# Mutating a minibinder against a lipid A 3-O-deacylase-related protein

Our target is a lipid A 3-O-deacylase-related protein from Pelagibacterium.

Target sequence: MRKSVIAALGALMIASPVAAQDIALDELRAGVFYHSAYSGFLPTGDNWDFTRLENVKFSALFTSPDIEAFRWIGSPRPEIGATLNLKGRENLIHANLNWQIPVFDTPLYLELGFGAAITDGALSGATRPARNFGCSFNFYDAAGIGANVSDNVTVTLRYEHISNLELCSPNEGLSNLGLMVGVKF

Starting minibinder: SPPLSSGTPAERRRRARRARWRRLRKRQPPLLLALLSIASSPNPVADAARALKDAIDEGNGFAIPVLLTLYMLVVDDGDEEGVREIRAIIL

This is the structural model for those sequences.
């Protein structure tokens, strides 16, 4: 049951009509992330924990389709990625749209991401620092600050979060913080 | 040889990337400035939601994913008053 649901959700994300258009690989990223760097969804409190630099991440960003609907909503780039825990806690894969907000006339940008994720983490019964996700399906959210270091290289500080938005119980979620280096094609 | 205007696939991607960046620089920084100016307000959730709703009504579709993100943050934080305020603004 669980494996079949994961495969179906993954196929839906990959088979989207946007993915079938003239979408080309635009940027590849790799990085290292702190596992569960914040307890909660909003990173506005004092619940930071930088003791577990144990996640590695890879993602691919694709060109934003040049159609009016996408231009209207801010020309987001489709993104797929994976965050892998080197200590065997939990892994996730995600598919999302990635919005970029240039900061004035500088090479800096803010990023926002929104989409879906699938995790192999525990549904219940895990002991901290592992998390309990309630469902394998979660929403994926990201926010970040980055820079176009050159015409082809980026560096991005990303806060990523998954939660099931109370569709399942429990909903402990996972918030990771890390640094990514990207190469554009 | 092919016309220079057609370019190689890499040249076309580079031009598209530059065009996208120019559109984003023109369109999105005013939204960023508006949100930053109300972040210090006494009620930043309601003020942000109003600014985003106004941007949507003016045709800036990027405000939609930002407003969705704001709503999800407020729901997940358990801010019931913030949820009611956002609903009152968008309905």
């Amino acid at each position: 049951m669980r494996k079949s649901v994961i495969a179906a959700l993954g196929a839906l994300m990959i088979a989207s009509p946007v993915a079938a258009q003239d979408i080309a690989l635009d940027e590849l990223r790799a990085g290292v992330f702190y596992h569960s760097a914040y307890s909660g969804f909003l990173p506005t409190g004092d619940n930071w924990d930088f003791t577990r630099l144990e996640n590695v991440k890879f993602s691919a960003l694709f060109t934003s389709p040049d159609i009016e609907a996408f231009r209207w909503i801010g020309s987001p780039r489709p993104e797929i990625g994976a965050t892998l825990n080197l200590k065997g806690r939990e892994n996730l894969i995600h598919a999302n749209l990635n919005w970029q907000i240039p900061v004035f006339d500088t090479p800096l940008y803010l990023e926002l991401g929104f989409g879906a994720a699938i995790t192999d983490g525990a549904l219940s019964g895990a002991t901290r620092p592992a998390r309990n996700f309630g469902c394998s399906f979660n929403f994926y959210d990201a926010a970040g600050i980055g820079a176009n270091v050159s015409d082809n290289v980026t560096v991005t500080l990303r806060y990523e979060h998954i939660s099931n938005l109370e569709l399942c119980s429990p909903n402990e979620g996972l918030s990771n913080l890390g640094l990514m280096v990207g190469v554009k094609f | 040889s092919p016309p220079l205007s057609s370019g190689t696939p890499a040249e076309r991607r580079r031009r598209a990337r530059r065009a996208r960046w120019r559109r984003l620089r023109k369109r999105q920084p005013p939204l960023l400035l508006a949100l930053l100016s109300i972040a210090s307000s006494p009620n930043p959730v309601a003020d942000a939601a109003r600014a985003l709703k106004d941007a949507i009504d003016e045709g800036n579709g990027f405000a939609i994913p930002v407003l969705l993100t704001l709503y999800m943050l407020v729901v997940d934080d358990g801010d019931e008053e913030g949820v009611r305020e956002i609903r009152a603004i968008i309905l």

Every structure and every effect on binding here is a computer prediction, not a measurement.

## P29M

We begin in the binder's first helix with P29M, and predicted binding is essentially unchanged. The proline only grazes target P102, whereas methionine reaches target F104. Elsewhere, binder P65 picks up target F114. A greasy side chain against an aromatic ring looks attractive, but it brings no clear benefit here, so the parent sequence stays as it is.

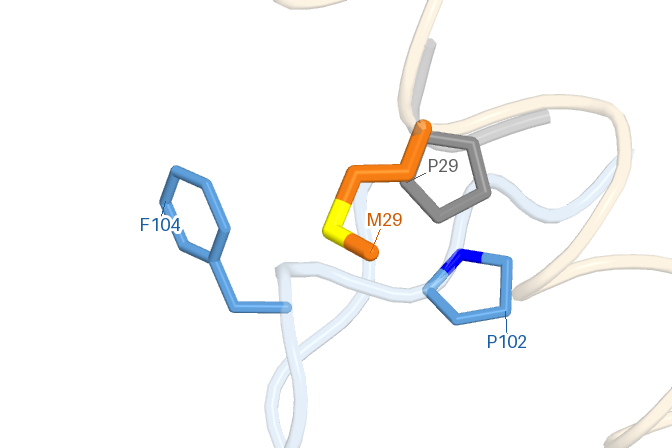
P29M beside target P102 and F104, with the old side chain in gray, the new one in orange and target residues in blue. The close-ups each come from a single predicted structure, whose polar contacts are dashed; only those that persist from model to model count as bonds in the text.

## F62I

Over in the third helix, F62I improves predicted binding. The phenylalanine lies against target G74, W99 and I101, and its backbone hydrogen-bonds to that of target W72. Isoleucine keeps only the W99 and I101 contacts. Those losses don't explain a gain, though a smaller hydrophobic side chain may sit more comfortably here. We carry F62I forward.

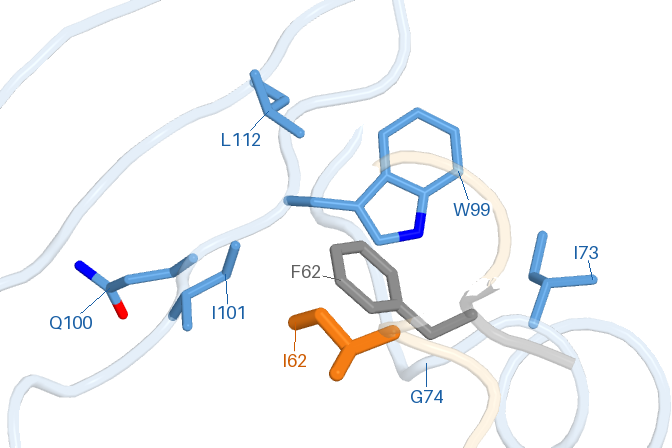
F62I with target I73, G74, W99, Q100, I101 and L112.

## P29R

Back at position 29, P29R is predicted to stabilize the complex. In the current parent sequence, the proline already rests on target F104. Arginine preserves that contact and adds a salt bridge to target D105, while binder L36 also meets F104.

Why might arginine help where methionine does not? Plausibly because it offers both a hydrocarbon stem for the ring and a positive tip for the neighboring acid. R29 joins the parent sequence.

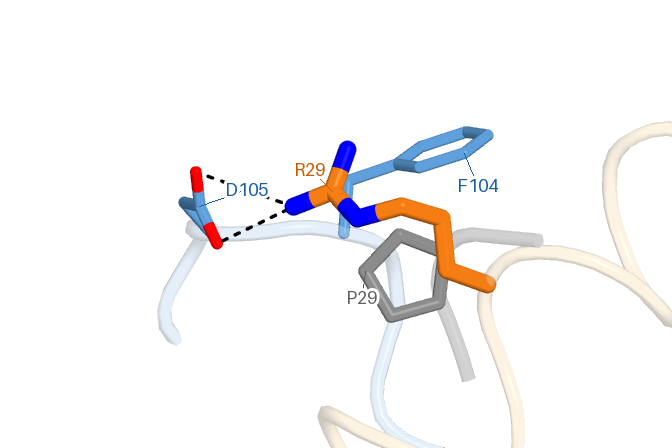
P29R next to target F104 and D105.

## R17Y

With R17Y, in the first helix, predicted binding is weaker. The arginine forms a salt bridge with target D26 and a hydrogen bond to the backbone of target F185, although it sits close to the positive target K184. Tyrosine instead lies against target D151, N152, K184 and F185 and bonds to the K184 backbone.

Binder R20 takes over the bridge to D26, but lets go of target S75. This reshuffling seems to cost more than removing the charge repulsion returns, and we keep R17.

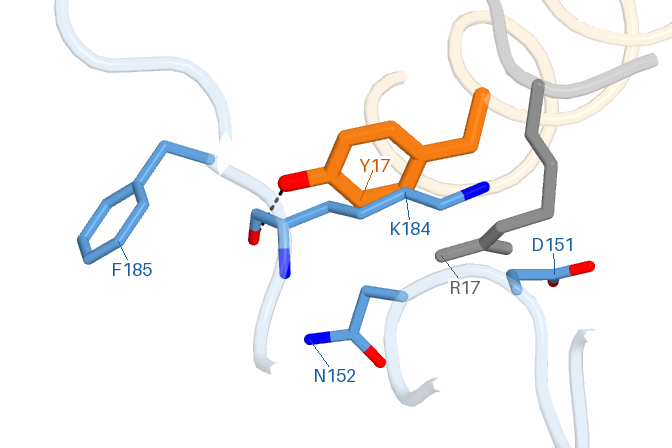
R17Y with target D151, N152, K184 and F185, the old binder overlaid on the new pose.

## R25Q

Two turns along the helix, R25Q leaves predicted binding about the same. Arginine touches target P102 and forms a salt bridge with target D105. Glutamine holds on to P102 and trades the bridge for a hydrogen bond to the backbone of target F104, while binder W21 gains target Q100 and P107. The new contacts may simply offset the lost charge pair. The parent sequence retains R25.

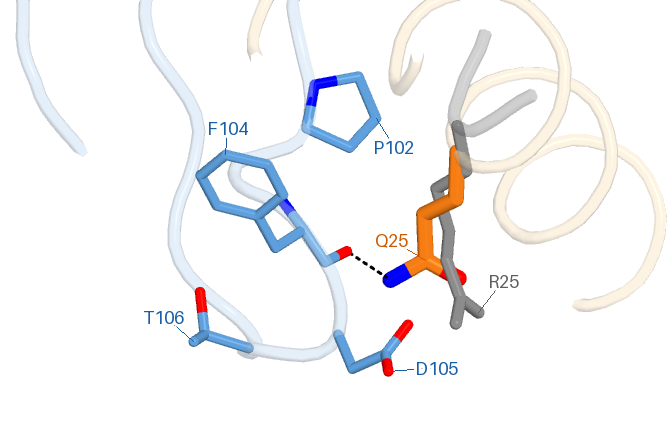
R25Q among target P102, F104, D105 and T106.

## V66I

V66I adds a single carbon in the third helix, and predicted binding is reduced. Valine merely brushes target I101 and L112, while isoleucine settles against L112. Farther along the helix, however, binder M72 loses target F41. Perhaps the extra bulk disturbs how the helix lies on the target. We stay with valine.

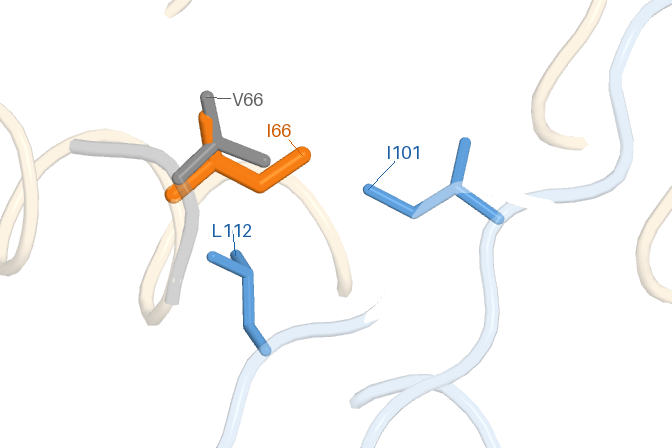
V66I near target I101 and L112.

## P65W

Next door, P65W is predicted to destabilize the complex. The proline sits against target W99. Tryptophan reaches both W99 and target F114, but the binder shifts, and the effects extend to the first helix. Binder R17 swaps its salt bridge from target D26 to D151, and binder R13 and R20 lose hydrogen bonds to the target backbone. The large ring apparently cannot fit without moving its surroundings, and the mutation is dropped.

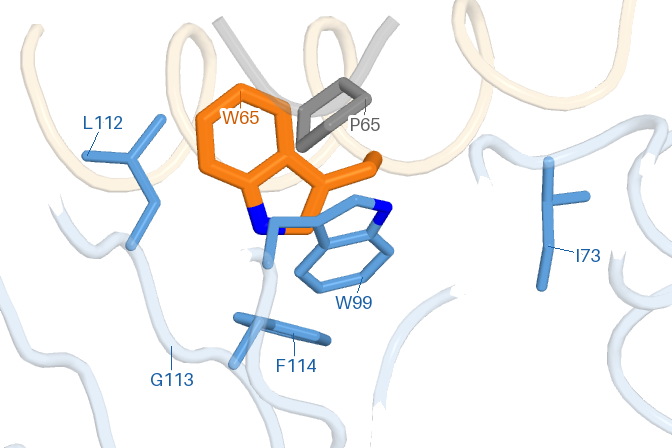
P65W with target I73, W99, L112, G113 and F114.

## P65A

What about a small residue there? With P65A, predicted binding is much weaker. Alanine loses proline's contact with target W99 and finds no lasting replacement. The binder shifts again, breaking the hydrogen bond from its R20 to target Q100 and separating its M72 from target F41. A new bond from binder D76 to target S163 does not rescue the design. Small size alone is evidently not enough, so P65 stays.

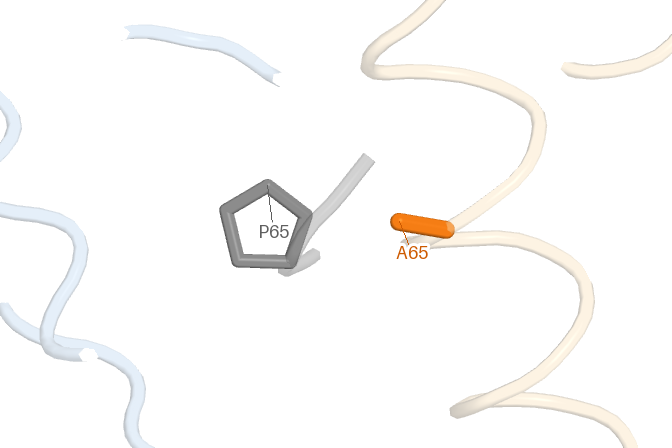
P65A, with the old binder overlaid on the new pose and no target residue near enough to draw.

## Q28Y

We return to the first helix for Q28Y, which makes predicted binding stronger. Glutamine contacts target I101 and P102, and tyrosine just I101. Around it, though, binder W21 gains target Q100 and P107, and the backbone hydrogen bond between binder position 62 and target W72 returns. An aromatic ring probably suits the hydrophobic I101 better than an amide does, and may help seat both helices. Y28 enters the parent sequence.

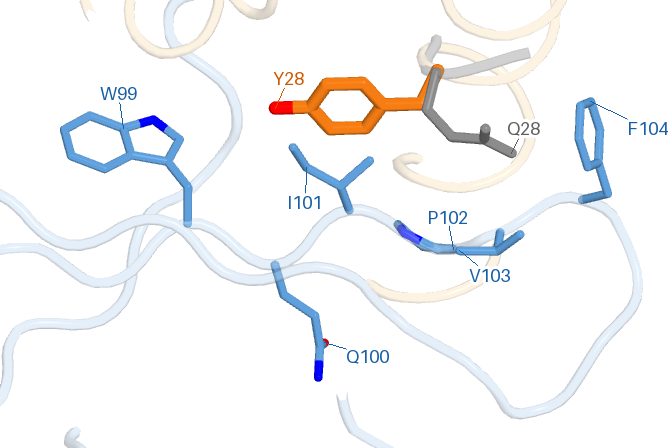
Q28Y alongside target W99, Q100, I101, P102, V103 and F104.

## P65Y

On this parent sequence, P65Y sharply reduces predicted binding. Tyrosine contacts target L112 in place of proline's partner, W99. Although some contacts appear elsewhere, binder R17 loses its salt bridge to target D26, and binder R20 its hydrogen bond to target Q100. Taken with tryptophan and alanine, this suggests that proline's compact ring and constrained backbone help position the whole binder. We keep the proline.

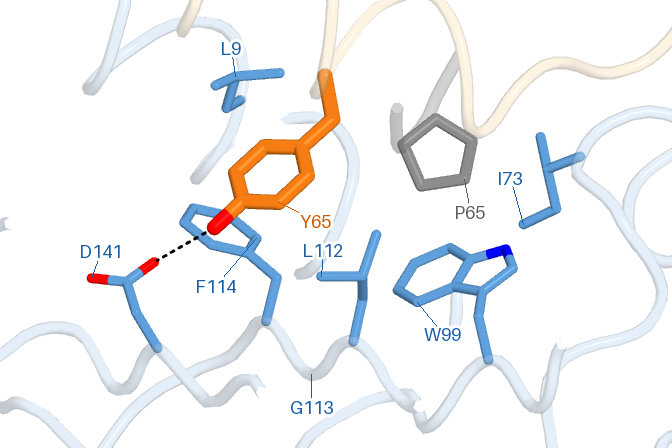
P65Y with target residues including I73, W99, L112 and F114.

## Y28E

Now we put a charge at position 28 with Y28E, and predicted binding is far weaker. Tyrosine's packing against target I101 disappears, and glutamate scarcely reaches target P102. Binder L24 also loses target G74, and binder R27 its hydrogen bond to the backbone of target R71. A carboxylate is costly to remove from water, so it is probably a poor match for this nonpolar patch. Y28 remains.

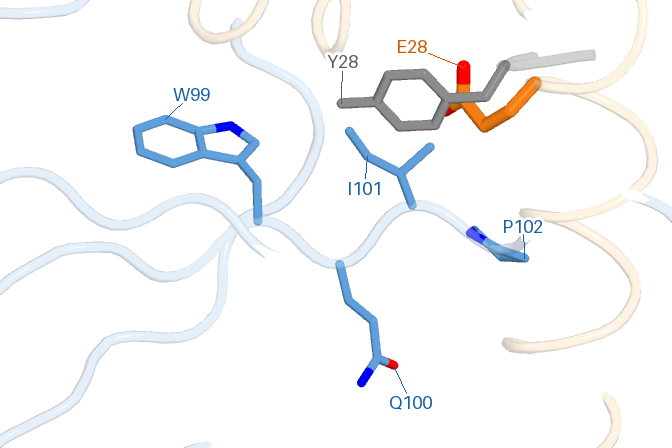
Y28E facing target W99, Q100, I101 and P102.

## R15V

For R15V, early in the first helix, predicted binding is effectively unchanged. Neither arginine nor valine makes a persistent contact with the target, which likely explains why so different a side chain matters so little. The mutation is not carried forward.

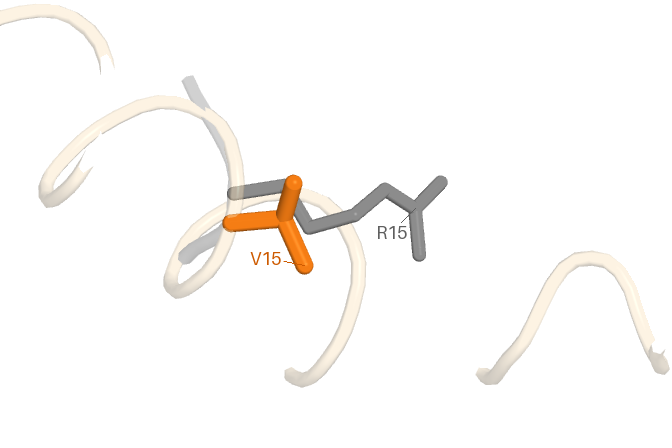
R15V, with no target residue close enough to show.

## G61P

The design with G61P, in the third helix, has greatly reduced predicted binding. Glycine makes a backbone-to-backbone hydrogen bond with target W72. Proline presses against target W72 and I73, but that bond is gone, as are the backbone bonds from binder G59 and I62 to W72. Proline has no amide hydrogen to donate, and its ring probably blocks the close approach that glycine allows. We retain G61.

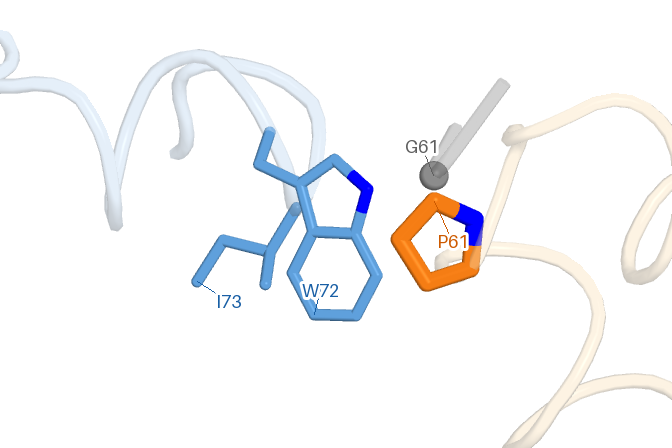
G61P against target W72 and I73.

## R29I

R29I is predicted to destabilize the complex severely. In this parent sequence, arginine rests on target F104 without its earlier salt bridge, so we cannot simply blame a lost charge pair. Isoleucine makes no stable contact, and the binder moves: its R17 leaves target D26, K184 and F185, while its M72 meets target F139 and L165. A short, branched side chain may be the wrong shape to meet F104, which proline, methionine and arginine can all touch. R29 stays.

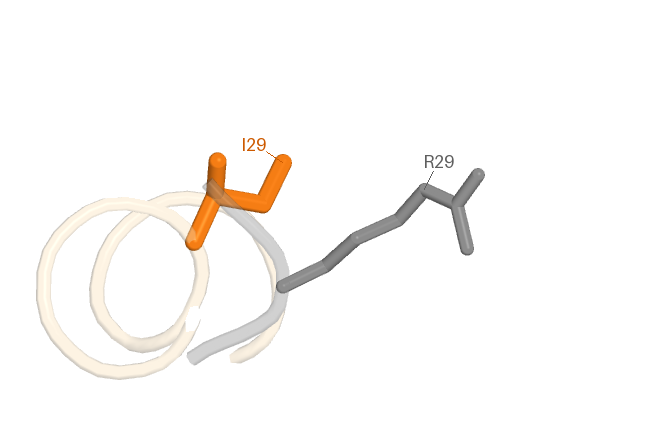
R29I, with the old binder superimposed on the new pose and no target residue within drawing range.

## L68Y

With L68Y, in the third helix, predicted binding holds about level. Leucine and tyrosine both lie against target F114, and the added hydroxyl finds no new partner. Either an aliphatic or an aromatic surface seems to serve, and the parent sequence keeps leucine.

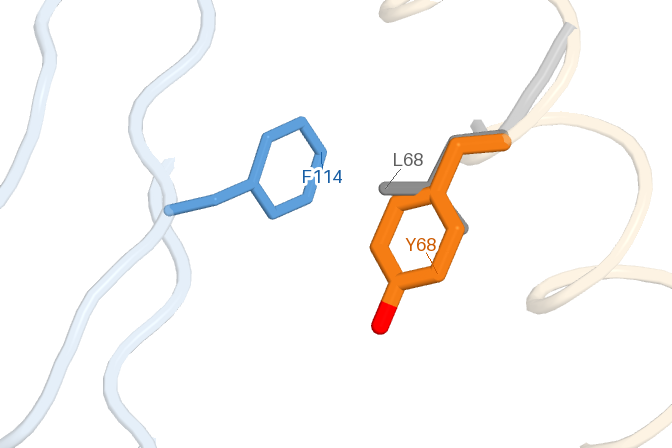
L68Y beside target F114.

## F62I/P29R/Q28Y

The best design overall carries F62I/P29R/Q28Y. Its predicted binding is much stronger than that of the starting minibinder, and its interface is modelled with confidence.

Final sequence: SPPLSSGTPAERRRRARRARWRRLRKRYRPLLLALLSIASSPNPVADAARALKDAIDEGNGIAIPVLLTLYMLVVDDGDEEGVREIRAIIL

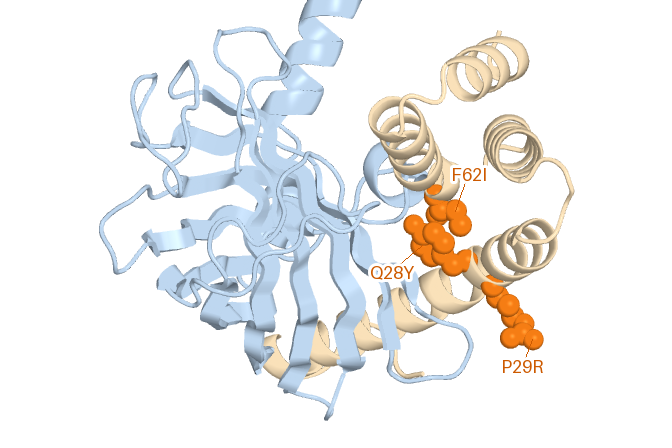
The whole final complex, with the target in pale blue, the binder in pale orange and the mutated side chains as orange spheres.

So what does this target want? Along the binder's first helix, the predictions favor nonpolar surface over the target stretch from I101 to F104, supplied by W21, L24, Y28, L32, L33, L36 and the stem of R29. Arginines serve the polar sites around it, with R17 at target D26, R20 at target S75 and Q100, and R27 at the backbone of target R71 and W72.

In the third helix, they favor glycine at 61 for backbone bonding to target W72, isoleucine over phenylalanine at 62, proline at 65 against target W99, and valine over isoleucine at 66. Beyond these, binder L68, M72 and L73 cover target F114, F41 and L42. Binder positions 15, 25 and 68 tolerate the mutations tried.

The predictions argue against tyrosine at binder position 17, an acid at 28, isoleucine at 29, and proline at 61, and against replacing P65. Above all, they favor mutations that leave the rest of the interface seated, since a new local contact often comes with losses elsewhere.